Engineer: The target is a DED domain-containing protein from Bdelloidea.

Target sequence: MTRSDFKLRTLLLEIDRHLTNVDRQRLCFLIGCEDVPRRLLDIIAKDGSAPMTDIWEALFDRRKITINNVNYLIERLGKIERLDLAELLKNYCPLPFSLSATPSTETRSQTTQRTTMSELFNYHDP

Starting binder: SFEEARDRLLRGMLKIDARIASSGGSSALERLSSKAFFLMFNIVHGDEQQQQQQQQQQQALRELIREVRSGDLSPEERRDLEEYIEAASELLQ

The predicted pose of the binder on its target:
């Protein structure tokens, strides 16, 4: 285990401590059975207080997350509206060049306020 | 696509989560949304091409709809749950 590997695993433990029970359930809804054994997802779905550690390790085992690429989780944390936690993972990036941008410029994903819009009817012209 | 449908279901559930967090959902909303989520979770992560599992899931959806319609829910709470459940019914078709 490298120093970077240890740092990432420590960060994932910290992220787990900040997830609510509902957050864990919604995150597991987005994680596919092809990426993590279904049994591990079922545990969280039934009891959102269960830790995510086995799921993190399964994502490493399947190479869905690596020390060089955590986008799998960044995207899913964004989809459950935990952009604060997604930002922690963005700031982890081992390449200083990608991380040195201020948080404002290129990685401002979905801070657009609410996409209330189930109003698709503006792009149709029947 | 499967991912679009999954993400649509998630957005519906997040809308209900926000209602509970901001205004205090009724106890009926909390109970029925939990049942709905668990059913949707099993639909999304089920590996059934099996007719029996699909029939059981459709029956569970029909029972859930009946509970939503008779439950002690505000009109807005009921609408949010019905939209969520209808999205899941489309997945089972």
């Amino acid at each position: 285990m490298t120093r970077s590997d240890f740092k990432l695993r420590t960060l994932l433990l910290e992220i787990d401590r900040h997830l609510t029970n509902v957050d864990r359930q919604r995150l597991c809804f987005l994680i596919g059975c092809e990426d993590v054994p279904r049994r591990l997802l079922d545990i969280i779905a039934k009891d959102g207080s269960a830790p995510m550690t086995d799921i993190w390790e399964a994502l490493f085992d399947r190479r869905k997350i690596t020390i060089n690429n955590v986008n799998y989780l960044i995207e899913r944390l964004g989809k459950i509206e935990r952009l604060d936690l997604a930002e922690l993972l963005k700031n982890y990036c081992p390449l200083p060049f990608s991380l040195s941008a201020t948080p404002s410029t290129e990685t401002r994903s979905q801070t657009t306020q609410r996409t209330t819009m189930s109003e698709l009817f503006n792009y149709h012209d029947p | 696509s499967f991912e679009e449908a999954r993400d649509r279901l998630l957005r519906g559930m997040l809308k209900i989560d926000a209602r509970i967090a901001s205004s205090g959902g009724s106890s009926a909303l909390e109970r029925l949304s939990s049942k709905a989520f668990f059913l949707m979770f099993n639909i999304v992560h089920g590996d059934e091409q099996q007719q029996q599992q699909q029939q059981q899931q459709q029956q569970a959806l029909r029972e859930l709809i009946r509970e939503v319609r008779s439950g002690d829910l505000s009109p807005e709470e009921r609408r949010d749950l019905e939209e969520y459940i209808e999205a899941a019914s489309e997945l089972l078709q």

Analyst: All structures here, and all calls on whether binding rises, falls or holds, are computed rather than measured.

Engineer: Determine whether binding rises after L9→K + F38→N. Binder L9, in helix 1, rests on target F29, and binder F38, in helix 2, lies against target K46.

Analyst: No, it is predicted to fall sharply, and no reliable bound structure emerges. Both mutations swap a greasy side chain for a polar one, and a charge beside the target's F29 ring is plausibly costly. The starting design remains the template.

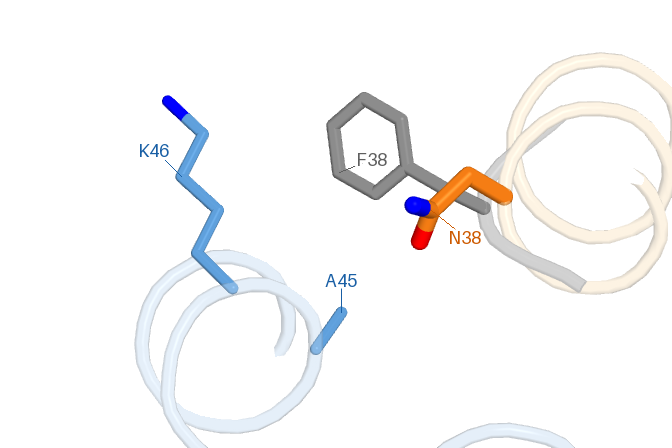
F38→N near target A45 and K46, overlaid on the template's pose, with the old side chain gray, the new orange and target residues blue. These views use one predicted model apiece and draw its polar contacts as dashes; some don't hold up in repeat predictions, and the text doesn't count them.

Engineer: Verdict on L14→I + A18→R? In helix 1, L14 touches target I80 and E81, while A18 makes no lasting contact.

Analyst: Beneficial, by prediction, so this becomes the template. I14 sits against target R26 and E81, and R18 forms a salt bridge with E81. Binder M40 and H45 also settle onto target F29. Pairing an idle position with an exposed acid likely helps, though the two mutations share the credit.

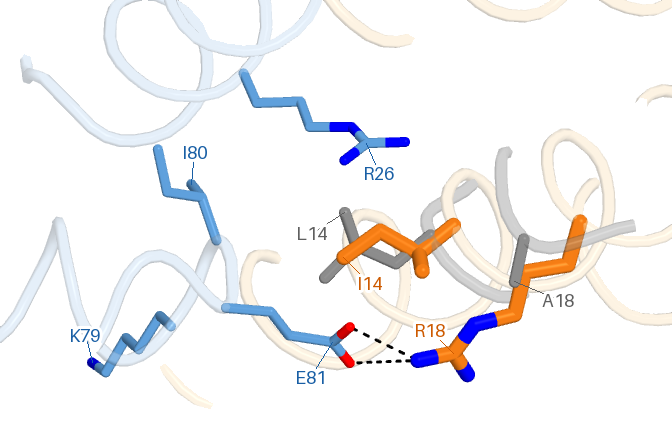
L14→I + A18→R beside target R26, K79, I80 and E81.

Engineer: D17→V + F38→W: keep or toss? Binder D17 makes a salt bridge with target R26, and F38 now leans on target A45.

Analyst: Toss; predicted binding is far worse, and the model cannot place the binder with confidence. Valine cannot pair with arginine, and tryptophan may be too bulky for its spot.

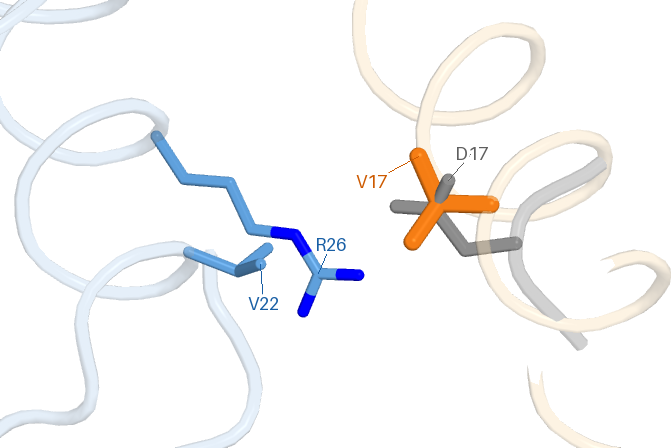
D17→V near target V22 and R26, overlaid on the template's pose.

Engineer: Where does L9→K + L10→H + F37→D stand against the template? L9 touches target F29, L10 nestles among target R26, F29, L30, K79 and I80, and F37, in helix 2, meets target Q25 and F29.

Analyst: Far behind in the prediction, with no trustworthy pose. All three old side chains help cover target F29, so making them polar probably dismantles the hydrophobic center of the interface.

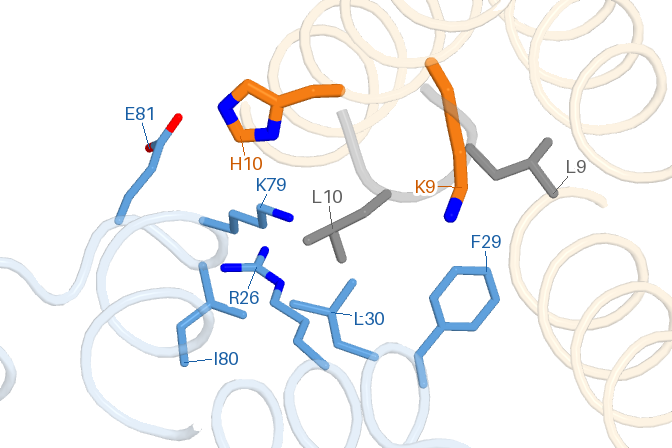
L10→H + L9→K near target R26, F29, L30, K79 and I80, overlaid on the template's pose.

Engineer: Is binding better after M13→A + F38→K + M40→Y, or not? M13 has no steady partner, F38 touches target A45, and M40 touches target F29.

Analyst: Not; it is predicted to be much worse. A13 only grazes target R26, K38 finds no partner, and Y40 just brushes target F29. Binder H45 also loses its hydrogen bond to the target's I31 backbone. Thinner nonpolar packing is a likely cause.

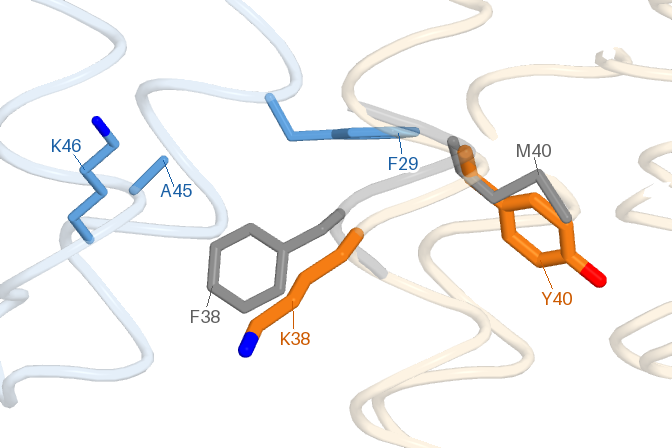
F38→K + M40→Y near target F29, A45 and K46.

Engineer: Determine whether binding rises after R6→E + D17→S + F41→L. Binder R6 lies on target F29 and L30, hydrogen-bonds to the L30 backbone, and sits near the like charges of target R76 and K79. D17 pairs with target R26, and F41 fits against target C28, F29, L41 and A45.

Analyst: No, computed binding drops steeply, and no dependable pose remains. An acid at binder position 6 might seem suited to its basic neighbors, but any benefit is hidden, perhaps by the loss of arginine's backbone bond and D17's salt bridge.

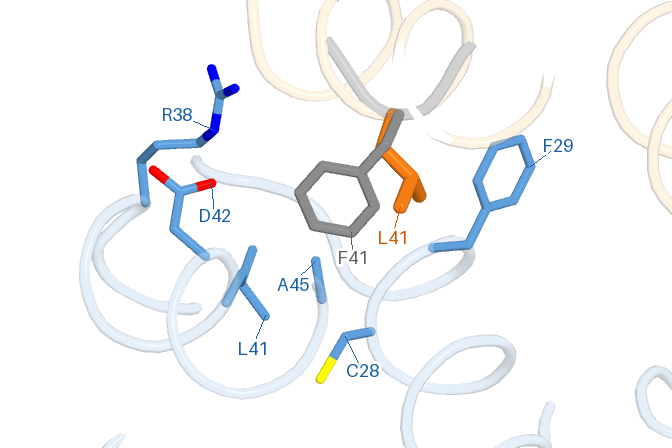
F41→L near target C28, F29, L41 and A45, overlaid on the template's pose.

Engineer: Verdict on F37→A + F38→W + H45→Y? F37 touches target Q25 and F29, and F38 touches target A45. Binder H45 hydrogen-bonds to the backbone of target C28 and I31, contacts F29, G32, C33 and R38, and bonds to R38 through its own backbone.

Analyst: Strongly detrimental, as modelled. The binder shifts: Y45 lies on target C28, L41 and A45 without those hydrogen bonds, A37 and W38 touch little or nothing, and binder F41 leaves target C28 and F29. Tyrosine probably cannot reproduce histidine's compact bonding geometry.

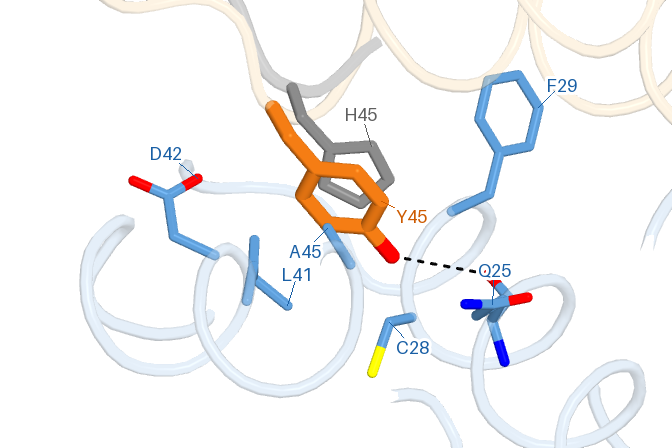
H45→Y near target C28, F29, L41 and A45, with the old binder overlaid on the new pose.

Engineer: F38→W + V44→W: keep or toss? In helix 2, F38 rests on target A45 and V44 on target F29.

Analyst: Toss; binding is expected to worsen greatly. W38 spreads over target D42, A45 and K46, and W44 still touches F29. But binder M40 loses target F29, and H45 trades its bonds to the target's C28 and I31 backbone for one to F29. The added bulk seems to unseat its neighbors.

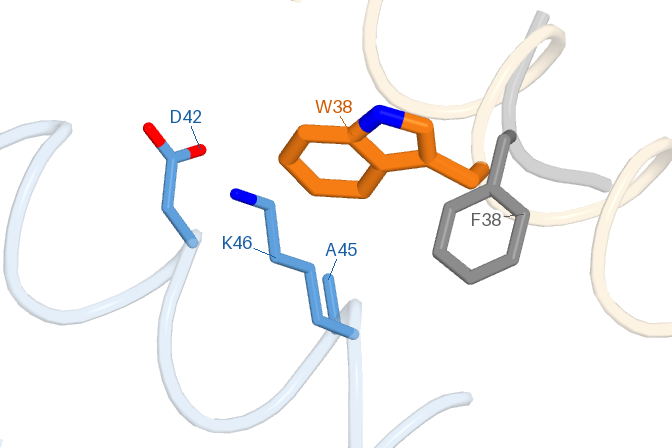
F38→W against target D42, A45 and K46.

Engineer: Where does D17→F + V44→I stand? D17 is the partner of target R26, and V44 touches target F29.

Analyst: Far behind the template computationally, with no credible pose. Valine to isoleucine is a small step, so suspicion falls on position 17. Valine, serine and phenylalanine there all accompany a lost pose, which suggests the salt bridge matters, though none appears alone.

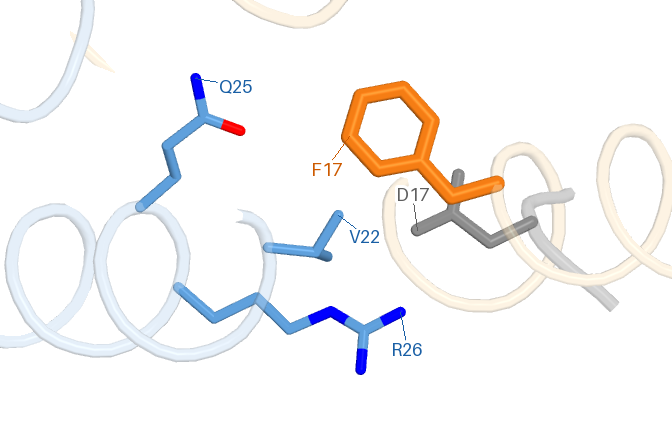
D17→F near target V22, Q25 and R26, overlaid on the template's pose.

Engineer: Is binding better after R6→Q + D7→S? R6 grips target F29 and L30, and its neighbor D7 forms a salt bridge with target K79.

Analyst: No, it is far worse in the prediction. Q6 touches target F29 and bonds to its backbone, but lets go of L30, while S7 has no steady contact. Binder L10 also loses target I80. Helix 1 appears to lose its mooring, which relief from like charges does not offset.

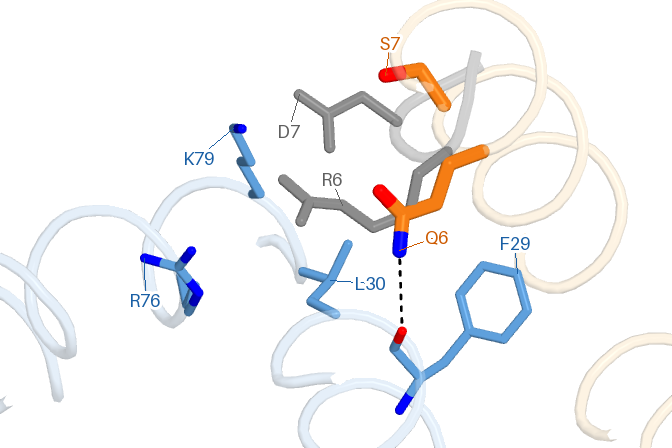
R6→Q + D7→S near target F29, L30, R76 and K79.

Engineer: Determine whether binding rises after R6→F + D7→P + F38→W. The old residues touch target F29 and L30, K79, and A45, respectively.

Analyst: No, predicted binding falls a long way. The binder adopts a different pose, with its F6 and P7 against the target's own F6, and W38 skimming target E14. The backbone bond and salt bridge are gone, and proline may also distort helix 1.

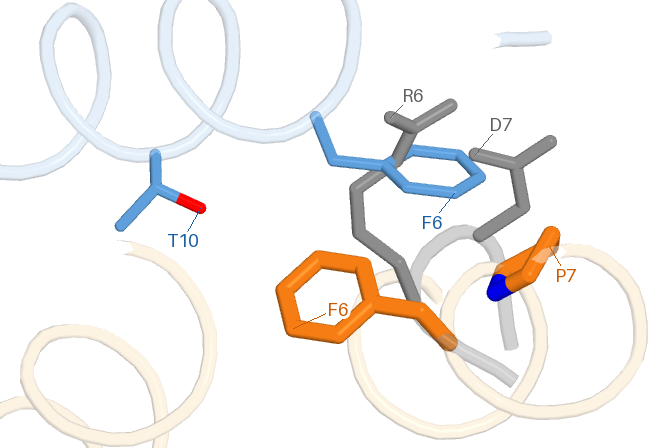
R6→F + D7→P near target F6 and T10, with the old binder overlaid on the new pose.

Engineer: Verdict on F41→H + N42→D + Q58→R? Binder F41 contacts target C28, F29, L41 and A45, N42 hydrogen-bonds to target R38, and Q58, in helix 3, has no steady contact.

Analyst: Beneficial in the prediction, and this is the new template. H41 keeps target L41 and A45 and adds a hydrogen bond to target D42. Binder D42 forms a salt bridge with target R38, while R58 stays out of contact. A better polar match to this charged patch probably explains the gain, though no mutation is isolated.

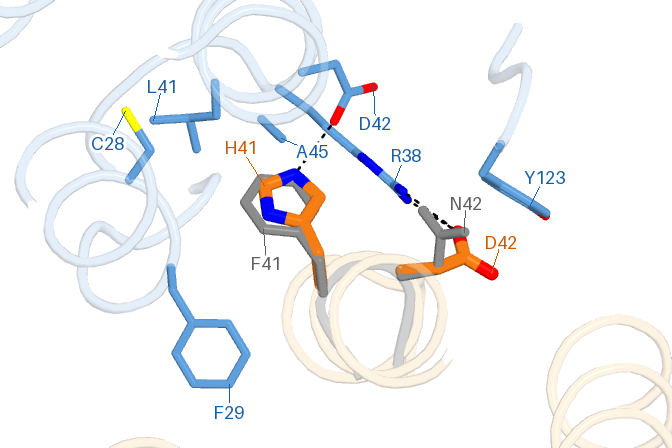
F41→H + N42→D near target R38, L41, D42 and A45, with the old binder overlaid on the new pose.

Engineer: R6→V + I14→E + H41→R: keep or toss? R6 holds target F29 and L30, I14 touches target R26 and E81, and H41 touches target L41 and A45 while bonding to target D42.

Analyst: Toss; modelled binding worsens, and the pose shifts. E14 pairs with target R26, and R41 with target D42, though close to the like charge of target R38. V6 makes only glancing contacts, and binder L10 leaves target F29 and I80. The new salt bridges apparently fail to repay the lost packing.

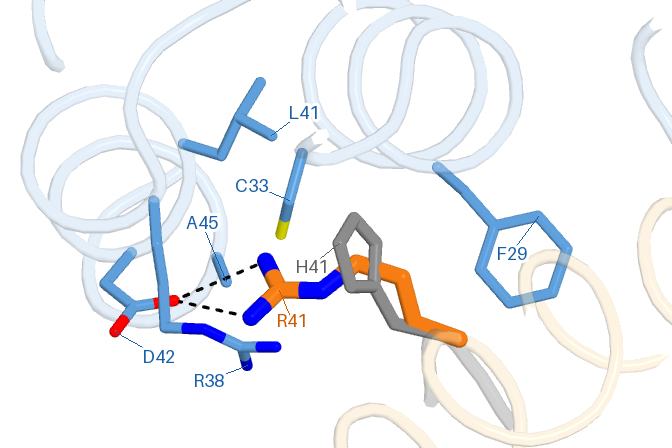
H41→R near target F29, R38 and D42, with the old binder overlaid on the new pose.

Engineer: Where does E3→R + I85→L stand? Neither E3, in helix 1, nor I85, in helix 4, steadily touches the target.

Analyst: About level with the template in predicted binding, so it is not carried forward. R3 reaches target E75 for a salt bridge but also approaches target K79, and the two effects may cancel. L85 stays out of contact.

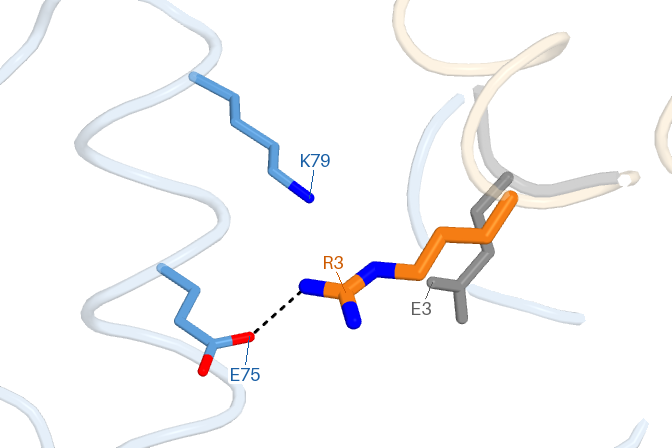
E3→R near target E75 and K79.

Engineer: Is binding better after I14→L + F38→L + M40→F? I14 touches target R26 and E81, F38 now only skims target A45 and K46, and M40 rests on target F29.

Analyst: Not better; it is predicted to be about unchanged, and the template stands. L14 lies against target I80 and E81, L38 against target A45 and K46, and F40 grazes target F29. These swaps preserve nonpolar character, likely why they are tolerated. The result also hints that R18 mattered more than I14 in the earlier gain.

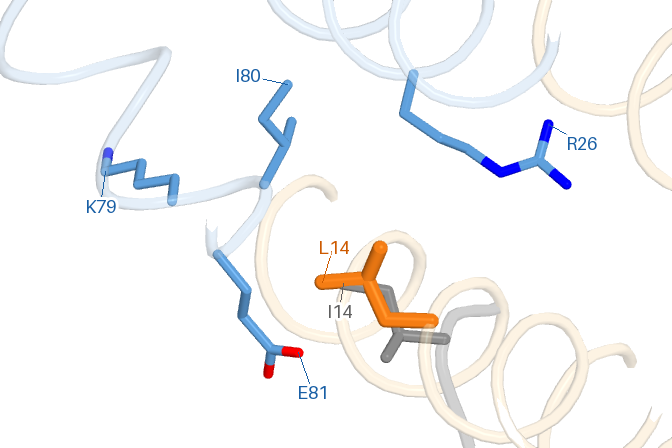
I14→L beside target R26, K79, I80 and E81.

Engineer: Determine whether binding rises after L9→I + D42→Q + H45→M. L9 touches target F29, binder D42 pairs with target R38, and H45 bonds to the target's C28 and I31 backbone amid F29, C33, R38 and L41.

Analyst: No, it is expected to fall. I9 still meets target F29, but Q42 offers target R38 only a hydrogen bond. M45 contacts target G32, C33, R38 and L41, yet lacks histidine's side-chain hydrogen bonds. Weaker polar anchoring of helix 2 is the probable cost.

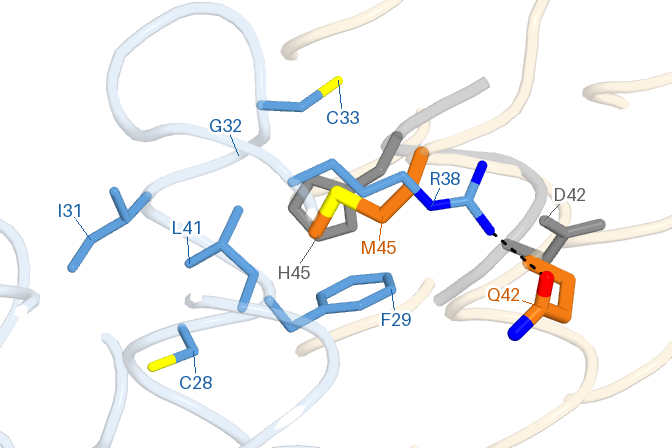
H45→M + D42→Q near target C28, I31, C33 and R38.

Engineer: Verdict on E3→R + L10→A? E3 has no steady partner, while L10 sits among target R26, F29, L30, K79 and I80.

Analyst: Heavily detrimental, by prediction. R3 makes no lasting contact, and A10 reaches only target L30. Since E3→R appears in a neutral mutant, the likelier cause is the gap left by shrinking leucine.

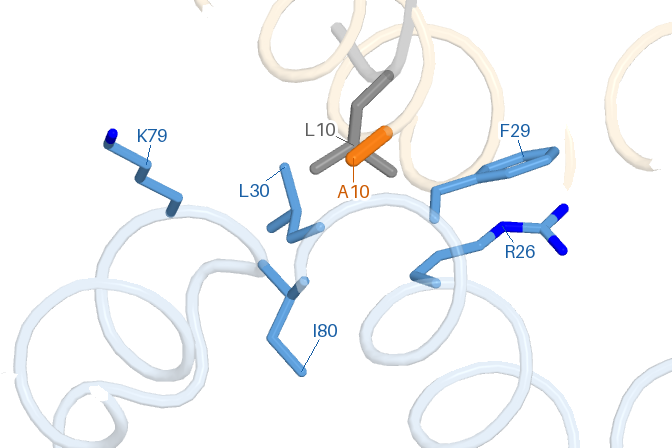
L10→A near target R26, F29, L30, K79 and I80.

Engineer: Which design is best overall?

Analyst: The template carrying L14→I + A18→R + F41→H + N42→D + Q58→R. It is predicted to bind far better than the start, with a confidently modelled interface.

Final sequence: SFEEARDRLLRGMIKIDRRIASSGGSSALERLSSKAFFLMHDIVHGDEQQQQQQQQQRQALRELIREVRSGDLSPEERRDLEEYIEAASELLQ

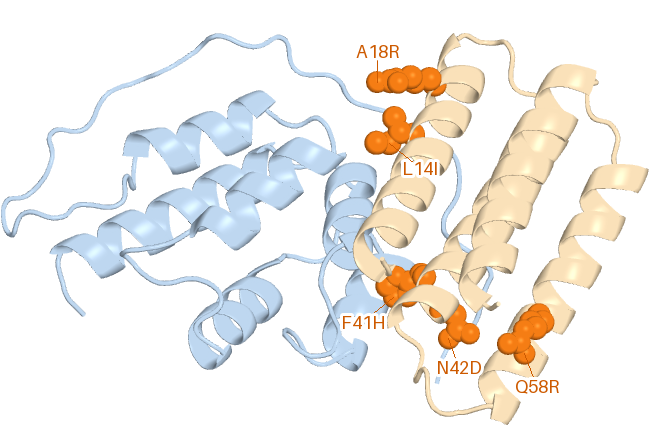
The final complex, with the target pale blue, the binder pale orange and side chains that differ from the start as orange spheres.

Engineer: What does this target want from a binder?

Analyst: The predictions favor nonpolar cover for target F29, supplied by binder L9, L10, M13, M40 and V44, with a full-sized leucine at 10 that also reaches target L30 and I80. Around that center they favor matched charges: binder D7 with target K79, D17 with R26, R18 with E81, and D42 with R38. They also favor hydrogen bonds from binder R6 and H45 to the target's backbone, and from H41 to target D42. Binder positions 14 and 38 appear to tolerate modest nonpolar swaps.

They disfavor polar or undersized residues in the center, added bulk at binder 38 and 44, removing the acid at 17, and new salt bridges bought at the expense of packing. Because every mutant combines mutations, each position's role remains an inference.